The target was dephospho-CoA kinase from Mycoplasmatota, possibly a single domain of it.

Target sequence: MKVIGVTGGVASGKTLISDWFEKVHIKVIDADKVYKRLTHTNKEMYQEIIDTFALTEKSNQELDFKSLAKIVFNDKEKLKILNSLTHPYVIKEIEAMIETYRVEDYPLVVLDVPLLFEAGMEKYCDEIICVYADRESQIERLMKRGHLDRKTAIQRIDSQMSLDEKKEKSDYVIDNSWSRDHTYHQFIQILSKLKS

Starting nanobody (VHH), numbered sequentially along the chain: QVQLVETGGGLVQAGGSLRLSCAASGNLDPDATMGWFRQAPGKQRELVAAITSSGGTDYADSVKGRFTISRDNTKGSVYLQMNSLKPEDTAVYYCAAAERLFGGRTRDYWGRGTQVTVSS

Co-folded model of the target and the binder:
């Protein structure tokens, strides 16, 4: 079984590529969907999140739950803490899902991870696809999608490894800066190579 | 797919009140944090109020004591009661929601905004 990593940047169109893989009946492990499912089903992970913030509240000063409201909008340091707590649970689940598909003799599985290189998840992949968009396309798409000003959109894009670096580290690139037909042509060419 | 739709904006005299409502369509994560931002002409968008799924709230200093955020988790709705309005509160008000994602990322949703105009 080949494990195909799919990664990209903010507003690069990675979801489009994963959807196309699903439409041709290739199994997709979406790291964000795994994370979301575990927050509702893994009570140990959920309890660690609650305990960590409760310990912070007791140890230094009374932390109002108000500080959690700020975290998701603008507190990068507390988001890092949250990531470190949840990362082992998500990795363990993804490993189990990969093994299940291997035992079931699926020839290909897609591992869809926006932060594939930043999270060190390239080690699970036999080959990696980077879904690319030029920087101006990323900015314009993010501003429209999120009703954001340009400065905020740039800060979001710059919070990740650059798409140029991801492109350089990947085995394949799908350029999604242009038309959907142009992107689909590249997808089909890569799909043919993956099946060979 | 989640969409946020604001209602309740309009023109009001100083000292008056307005109540903003924001409805989420689609399956918003019940653990999402919701909030209100505002942007006056020529200024940066600023957080006005935020509320967690557990009911924790945070307010900008400029609105503290005058504005109250609340939410209905069963409907995925968030509300902003604005009392003792001042001309300085004149802005486009945006509803926002943020879902936590893998890797310390967030998925943000924004409404199109609703105009609030406070006349003297």

All structures and binding effects here are model predictions, and experiments might show otherwise.

The first variant combined Ser54Phe in the binder's CDR2 with Leu101Val in CDR3. Ser54 had grazed target Phe65, and Leu101 had rested against target Asp32. The pair was predicted to be damaging relative to the starting design, which remained the reference. Phe54 only skimmed target Tyr46 and Phe65, Val101 stayed on Asp32, and binder Asp58 lost its salt bridge to target Lys70. The added ring apparently gained too little packing to compensate.

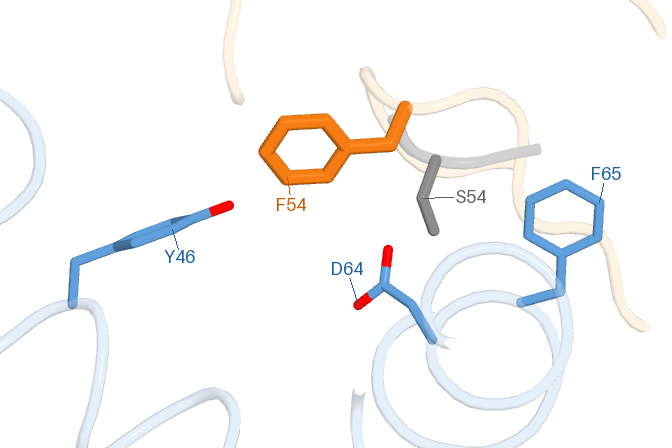
Ser54Phe near target Tyr46, Asp64 and Phe65, with the old side chain in gray, the new one in orange and target residues in blue. The close-ups each come from a single predicted structure, whose polar contacts are dashed; the text counts only contacts that most of the models share.

Glu99Arg, Phe102Met and Gly104Thr all fell in CDR3. Glu99 had lain at the edge of target Lys36, and Gly104 near target Leu79 and Asn83. Phe102 had packed among target Ala31, Tyr35, His87, Val90, Val113 and Met121. The combination was predicted to be severely damaging. No reliable binding pose emerged. Removing a rigid ring from a largely hydrophobic pocket was a plausible cause, although the replacements were not separated.

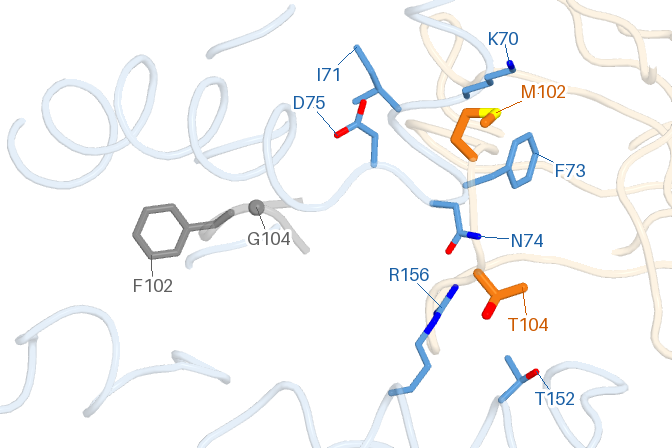
Phe102Met and Gly104Thr overlaid on the reference pose, with target Lys70, Phe73, Asn74 and Arg156 among the residues drawn.

Arg100Leu and Gly103Gln replaced a CDR3 arginine lying against target Tyr35, Val72 and Leu82 and a glycine whose backbone hydrogen-bonded to target Asn83. This variant was predicted to be advantageous and became the reference. Leu100 packed on Val72 and Leu82, while Gln103 reached target Leu115, packing against it and hydrogen-bonding to its backbone. Binder Asp31 gained a salt bridge to target Lys36, though Arg107 lost one to target Asp32 and Phe102 left target Val113 and Met121. Leucine probably suited the nonpolar patch, and glutamine may have added an anchor.

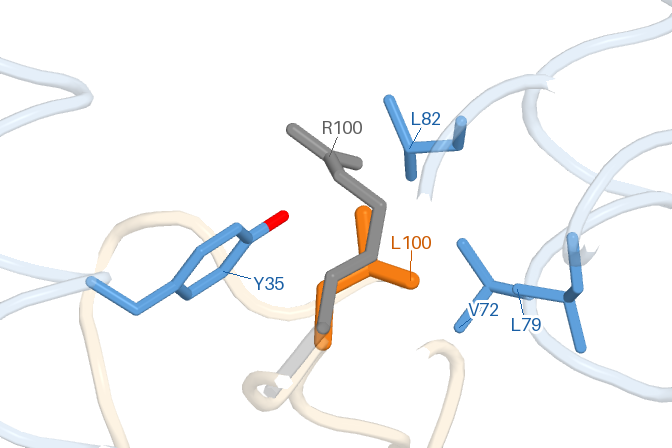
Arg100Leu beside target Tyr35, Val72, Leu79 and Leu82.

The next variant carried Thr33Ile in CDR1 and Thr52Ser in CDR2. Thr33 had contacted target Ala69, Val72 and Phe73, and Thr52 had contacted target Leu68 and Ala69. Together they were predicted to be damaging and were not retained. Ile33 kept the same partners, but Ser52 moved to target Phe65, and binder Thr106 left target Leu79. Losing the methyl group at position 52 may have loosened CDR2 against the target helix.

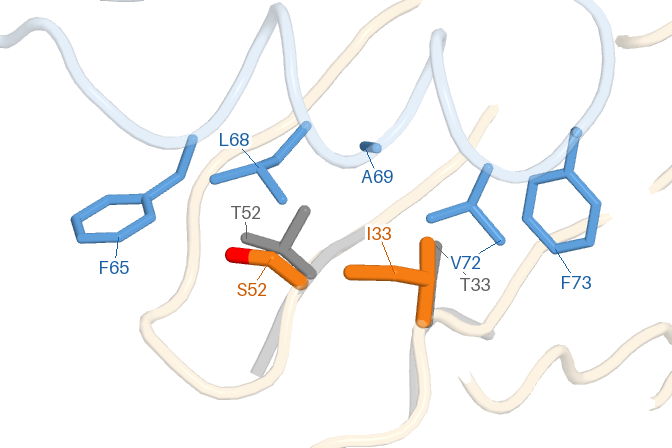
Thr33Ile and Thr52Ser with target Phe65, Leu68, Ala69, Val72 and Phe73.

Ala97Met, Leu101Lys and Gly104Thr altered CDR3 where it had brushed target Phe73, leaned on Asp32 and approached Leu79 and Asn83, respectively. The predicted effect was damaging. Met97 remained peripheral, and Lys101 touched Asp32 without forming a salt bridge. Thr104 packed on Leu79 and made a backbone hydrogen bond to Asn83, while binder Phe102 lost its packing on Asp32. These mixed changes did not clearly explain the result.

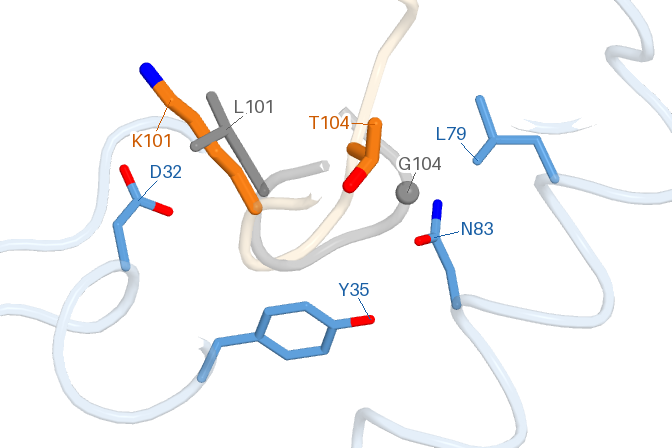
Gly104Thr and Leu101Lys near target Asp32, Tyr35, Leu79 and Asn83.

Gly56Asp in CDR2 was combined with Gly104Asn and Arg105Phe in CDR3. Gly56 had sat loosely by target Phe65, Lys66 and Ala69, and Gly104 by target Leu79 and Asn83. Arg105 had formed a salt bridge with target Asp32 and packed on Pro114 and Leu115. This set was predicted to be highly damaging. The binder could not be placed with confidence. Phenylalanine cannot pair with a carboxylate, and replacing the glycines may also have strained the loops.

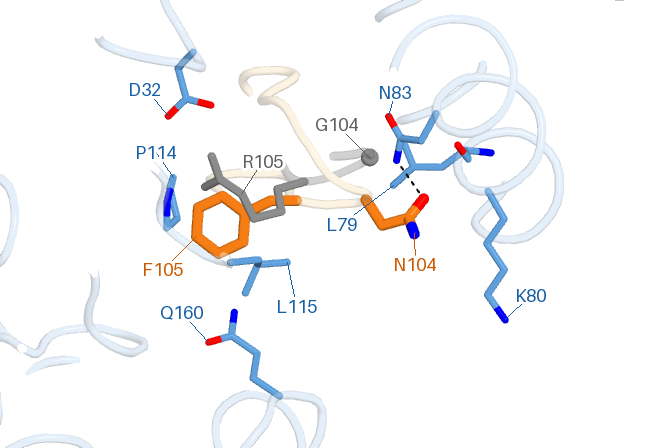
Arg105Phe and Gly104Asn with target Asp32, Leu79, Asn83, Pro114 and Leu115.

Asp31His in CDR1 was paired with Arg105Val. Asp31 had made a salt bridge to target Lys36 and a hydrogen bond to His40, while Arg105 had engaged target Asp32, Pro114 and Leu115. The variant was predicted to be damaging. His31 held on to His40, and Val105 kept only Leu115. The loss of both salt bridges probably outweighed a new one from binder Glu99 to Lys36 and the return of Phe102 to target Val113 and Met121.

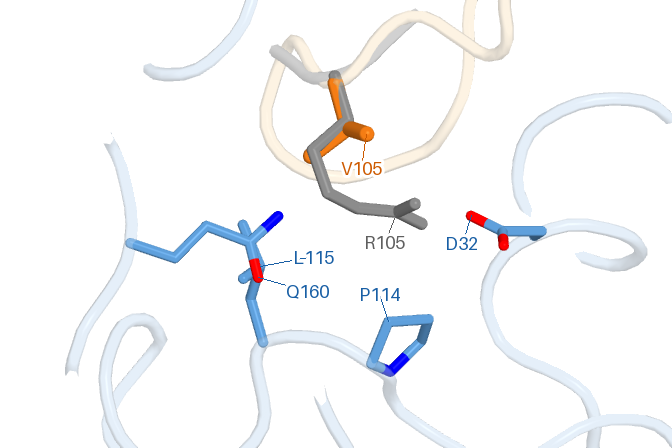
Arg105Val beside target Asp32, Pro114, Leu115 and Gln160.

Ala96Gly, Phe102Thr and Thr106Leu followed in CDR3. Ala96 had packed on target Phe73, Phe102 on target Ala31, Asp32, Tyr35, His87 and Val90, and Thr106 on target Val72 and Leu79. Their joint effect was predicted to be strongly damaging. Thr102 kept the backbone hydrogen bond to Asp32 but fell short of His87 and Val90, and Gly96 and Leu106 merely grazed Phe73. Nonpolar packing thinned at every replaced site, which likely explained the decline.

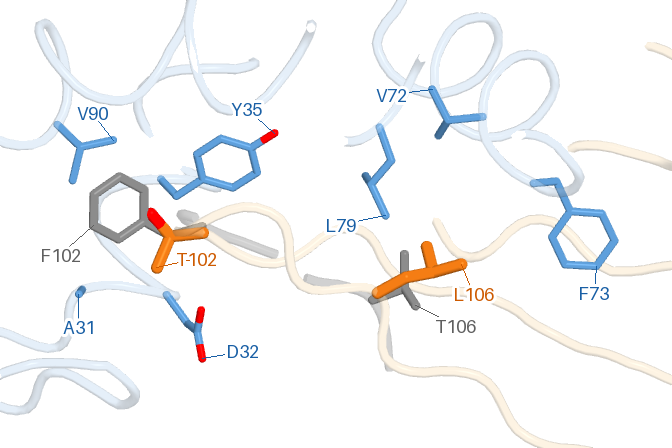
Phe102Thr and Thr106Leu with target Ala31, Asp32, Tyr35, Val72, Phe73, Leu79 and Val90.

Another variant joined Asp31Leu, Thr33Ala and Arg105Val. Asp31 had bonded to target Lys36 and His40, Thr33 had covered target Ala69, Val72 and Phe73, and Arg105 had paired with target Asp32. It was predicted to be severely damaging. No dependable pose was obtained. Val105 had been compatible with a pose earlier, so the additional loss of polarity at position 31 and bulk at position 33 probably contributed.

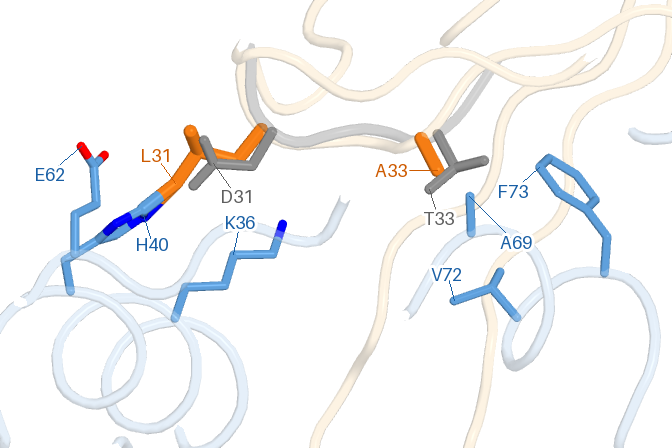
Asp31Leu and Thr33Ala near target Lys36, His40, Ala69, Val72 and Phe73.

Met34Ile, Thr57Asp and Ala98Trp changed one residue in each CDR. Met34 had only marginal contact with target Phe73, as had Thr57 with target Lys66, whereas Ala98 had packed on Phe73. The prediction was that the set was damaging. The pose shifted, with Trp98 on Phe73, the Asp57 backbone bonded to target Lys70 and Ile34 lacking a steady partner. Binder Thr33 lost target Ala69, Val72 and Phe73, suggesting that the bulky indole had pushed CDR1 away.

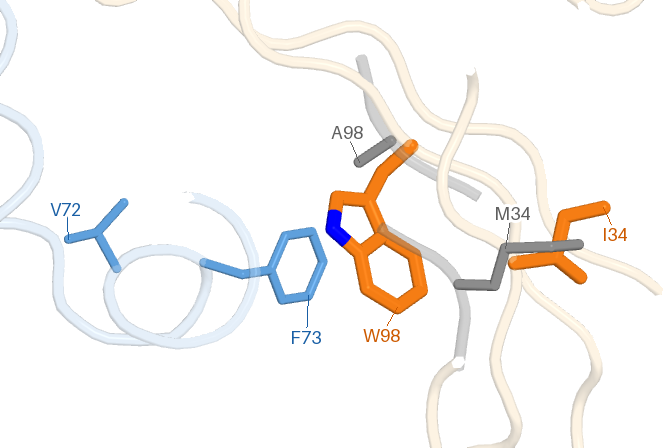
Ala98Trp and Met34Ile beside target Val72 and Phe73.

Thr33Ile was next combined with Ser53Arg and Ser54Gly in CDR2. Thr33 had lain on target Ala69, Val72 and Phe73, and neither serine had a consistent partner in the reference. The variant was predicted to be advantageous, and all three replacements were carried forward. Ile33 extended its packing to target Leu68, the Gly54 backbone hydrogen-bonded to target Asp64, and Arg53 lay at that residue's edge. Isoleucine plausibly suited this hydrophobic face, but its earlier showing alongside Ser52 suggested that any benefit depended on CDR2.

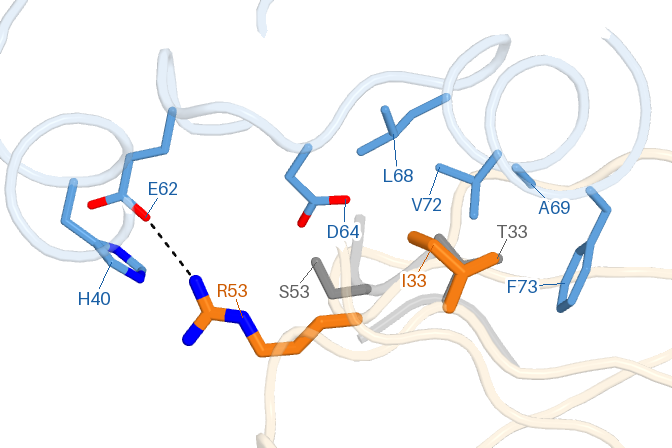
Thr33Ile and Ser53Arg with target Asp64, Leu68, Ala69, Val72 and Phe73.

Arg53Asn, Leu100Tyr and Arg105Tyr replaced residues that had, respectively, skirted target Asp64, packed on Tyr35 and engaged Asp32, Pro114 and Leu115. They were predicted to be highly damaging. The modelled complex had no trustworthy pose. The loss of positive charge near both aspartates, perhaps with crowding from the new rings, offered a possible explanation.

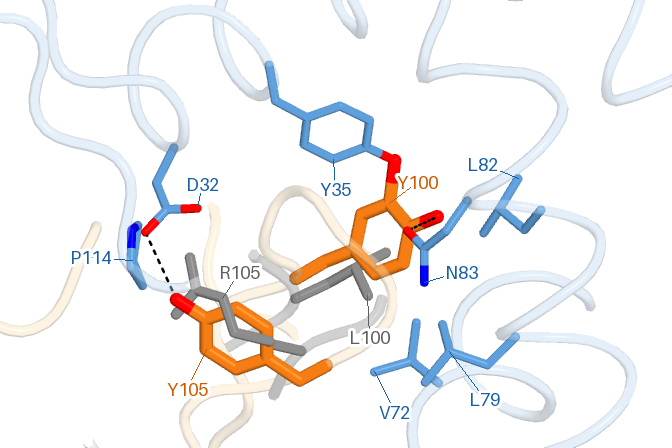
Leu100Tyr and Arg105Tyr near target Asp32, Tyr35, Val72, Leu82 and Pro114.

Leu100Pro and Gln103Leu were tried together in CDR3. Leu100 had rested on target Tyr35, and Gln103 had packed on target Leu115 and hydrogen-bonded to its backbone and to Asn83. This pair was predicted to be damaging. Pro100 touched target Val72 instead. Leu103 kept the backbone bond to Asn83 and packed on Leu115 and Ala119, but its side chain could not bond to the Leu115 backbone. That loss, or proline's constraint on the loop, may have been responsible.

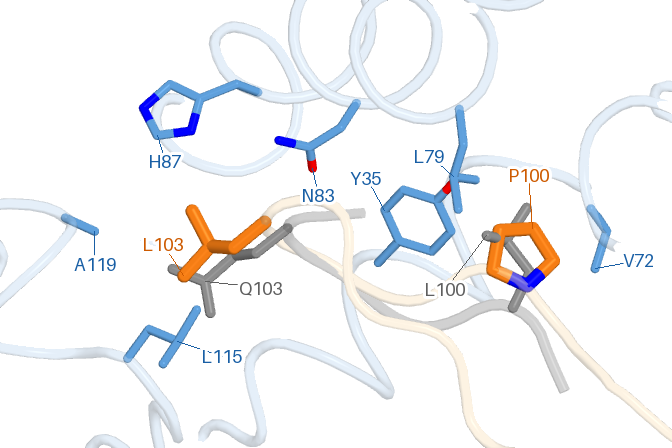
Gln103Leu and Leu100Pro with target Tyr35, Val72, Asn83, Leu115 and Ala119.

Gly54Ser restored the original CDR2 residue, alongside Leu101Tyr and Asp108Trp in CDR3. Gly54 had bonded to target Asp64 through its backbone, Leu101 had packed on target Asp32, and Asp108 had formed a salt bridge with target Arg156. The combination was predicted to be advantageous and became the reference. Ser54 hydrogen-bonded to both the side chain and backbone of Asp64, Tyr101 stayed on Asp32, and Trp108 packed on target Phe73. The added bonding and aromatic packing apparently outweighed the lost salt bridge and the approach of binder Arg107 to the like-charged target Arg145.

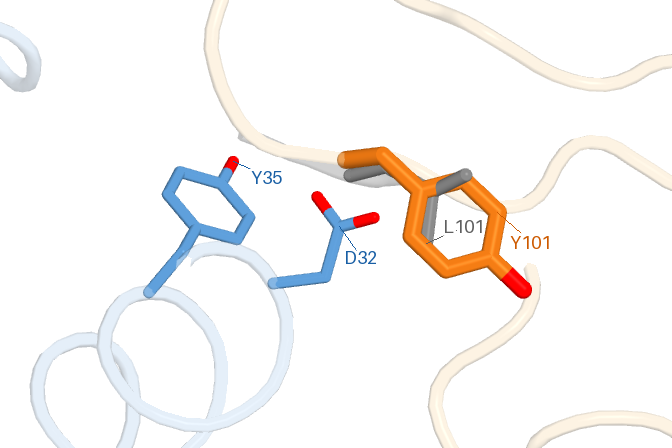
Leu101Tyr beside target Asp32 and Tyr35.

Ile33Trp, Arg105Tyr and Tyr109Gln came next. Ile33 had fitted against target Leu68, Ala69, Val72 and Phe73, Arg105 had paired with target Asp32, and Tyr109 in CDR3 had no lasting contact. The variant was predicted to be severely damaging. Its placement on the target was unresolved. Tryptophan may have been too large for position 33, and every variant with an aromatic residue at position 105 had likewise lacked a reliable pose.

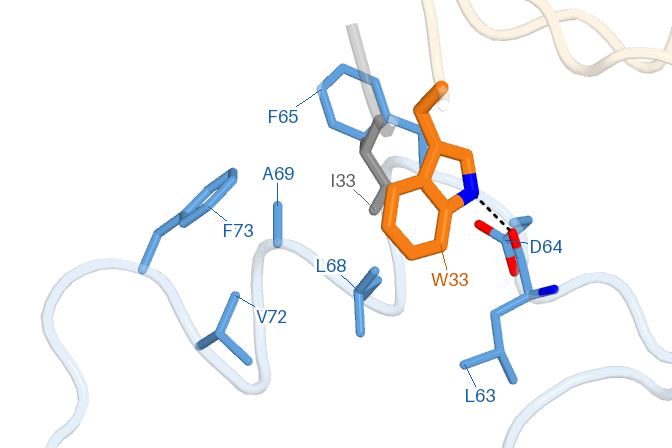
Ile33Trp with target Phe65, Leu68, Ala69, Val72 and Phe73.

Tyr101Gln and Thr106Ile replaced CDR3 residues that had packed on target Asp32 and lightly touched target Leu79, respectively. The outcome was predicted to be damaging. Gln101 remained on Asp32 and Ile106 reached target Val72, while framework Leu47 of the binder left target Asn74. New hydrogen bonds appeared elsewhere and the Arg107 charge apposition disappeared, so the contacts did not readily account for the decline.

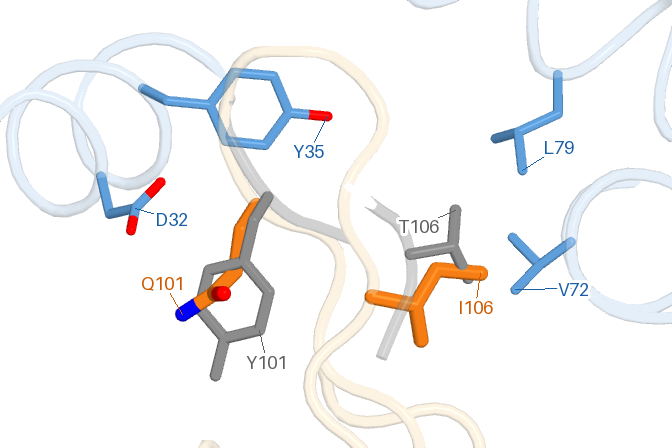
Tyr101Gln and Thr106Ile near target Asp32, Tyr35, Val72 and Leu79.

Gly35Ala in CDR1 and Gly104Pro in CDR3 replaced glycines with only slight contact to target Phe73 and Asn83, respectively. The pair was predicted to be strongly damaging. Ala35 packed on Phe73, but binder Leu47 and Ala50 lost that ring, and Pro104 remained marginal to Asn83. The added methyl group may have displaced Phe73 from its seat, while proline may have distorted CDR3.

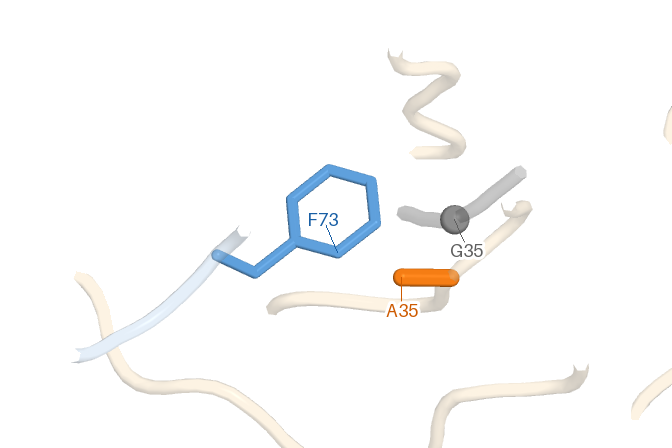
Gly35Ala beside target Phe73.

The best design overall was the reference established by Gly54Ser, Leu101Tyr and Asp108Trp. It had a confidently modelled interface and was predicted to be far better than the start, from which it differed by Thr33Ile, Ser53Arg, Arg100Leu, Leu101Tyr, Gly103Gln and Asp108Trp.

Final sequence: QVQLVETGGGLVQAGGSLRLSCAASGNLDPDAIMGWFRQAPGKQRELVAAITRSGGTDYADSVKGRFTISRDNTKGSVYLQMNSLKPEDTAVYYCAAAELYFQGRTRWYWGRGTQVTVSS

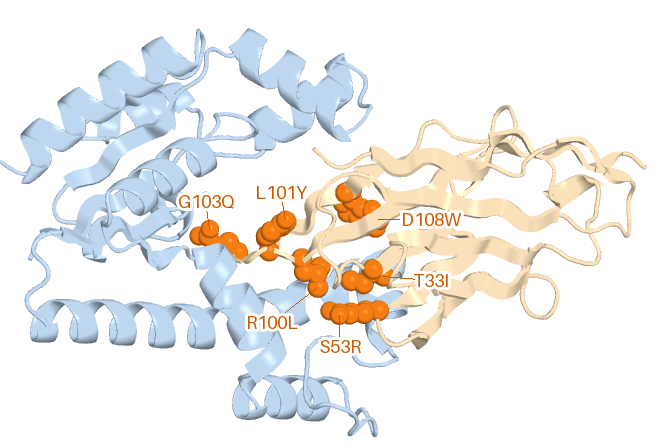
The final complex, with the target in pale blue, the binder in pale orange and side chains differing from the start as orange spheres.

The predictions favored a binder that enclosed target Phe73 with Ile33, Phe37, Leu47, Ala50, Ala98 and Trp108, with Ile33 and Thr52 also covering target Leu68 and Ala69. In CDR3 they favored leucine at 100 against target Tyr35 and Val72, tyrosine at 101, phenylalanine at 102 reaching target His87 and Val90, and glutamine at 103 bonding to the target Leu115 backbone. The preferred polar anchors were Arg105 to target Asp32, Asp29 and Asp31 to target Lys36, and Ser54 to target Asp64. Because replacements were always combined, individual contributions remained inferences. With that caveat, the predictions disfavored removing the charge at 31 or 105, shrinking 52 or 102, placing tryptophan at 33 or 98, and replacing the glycines at 35 and 104.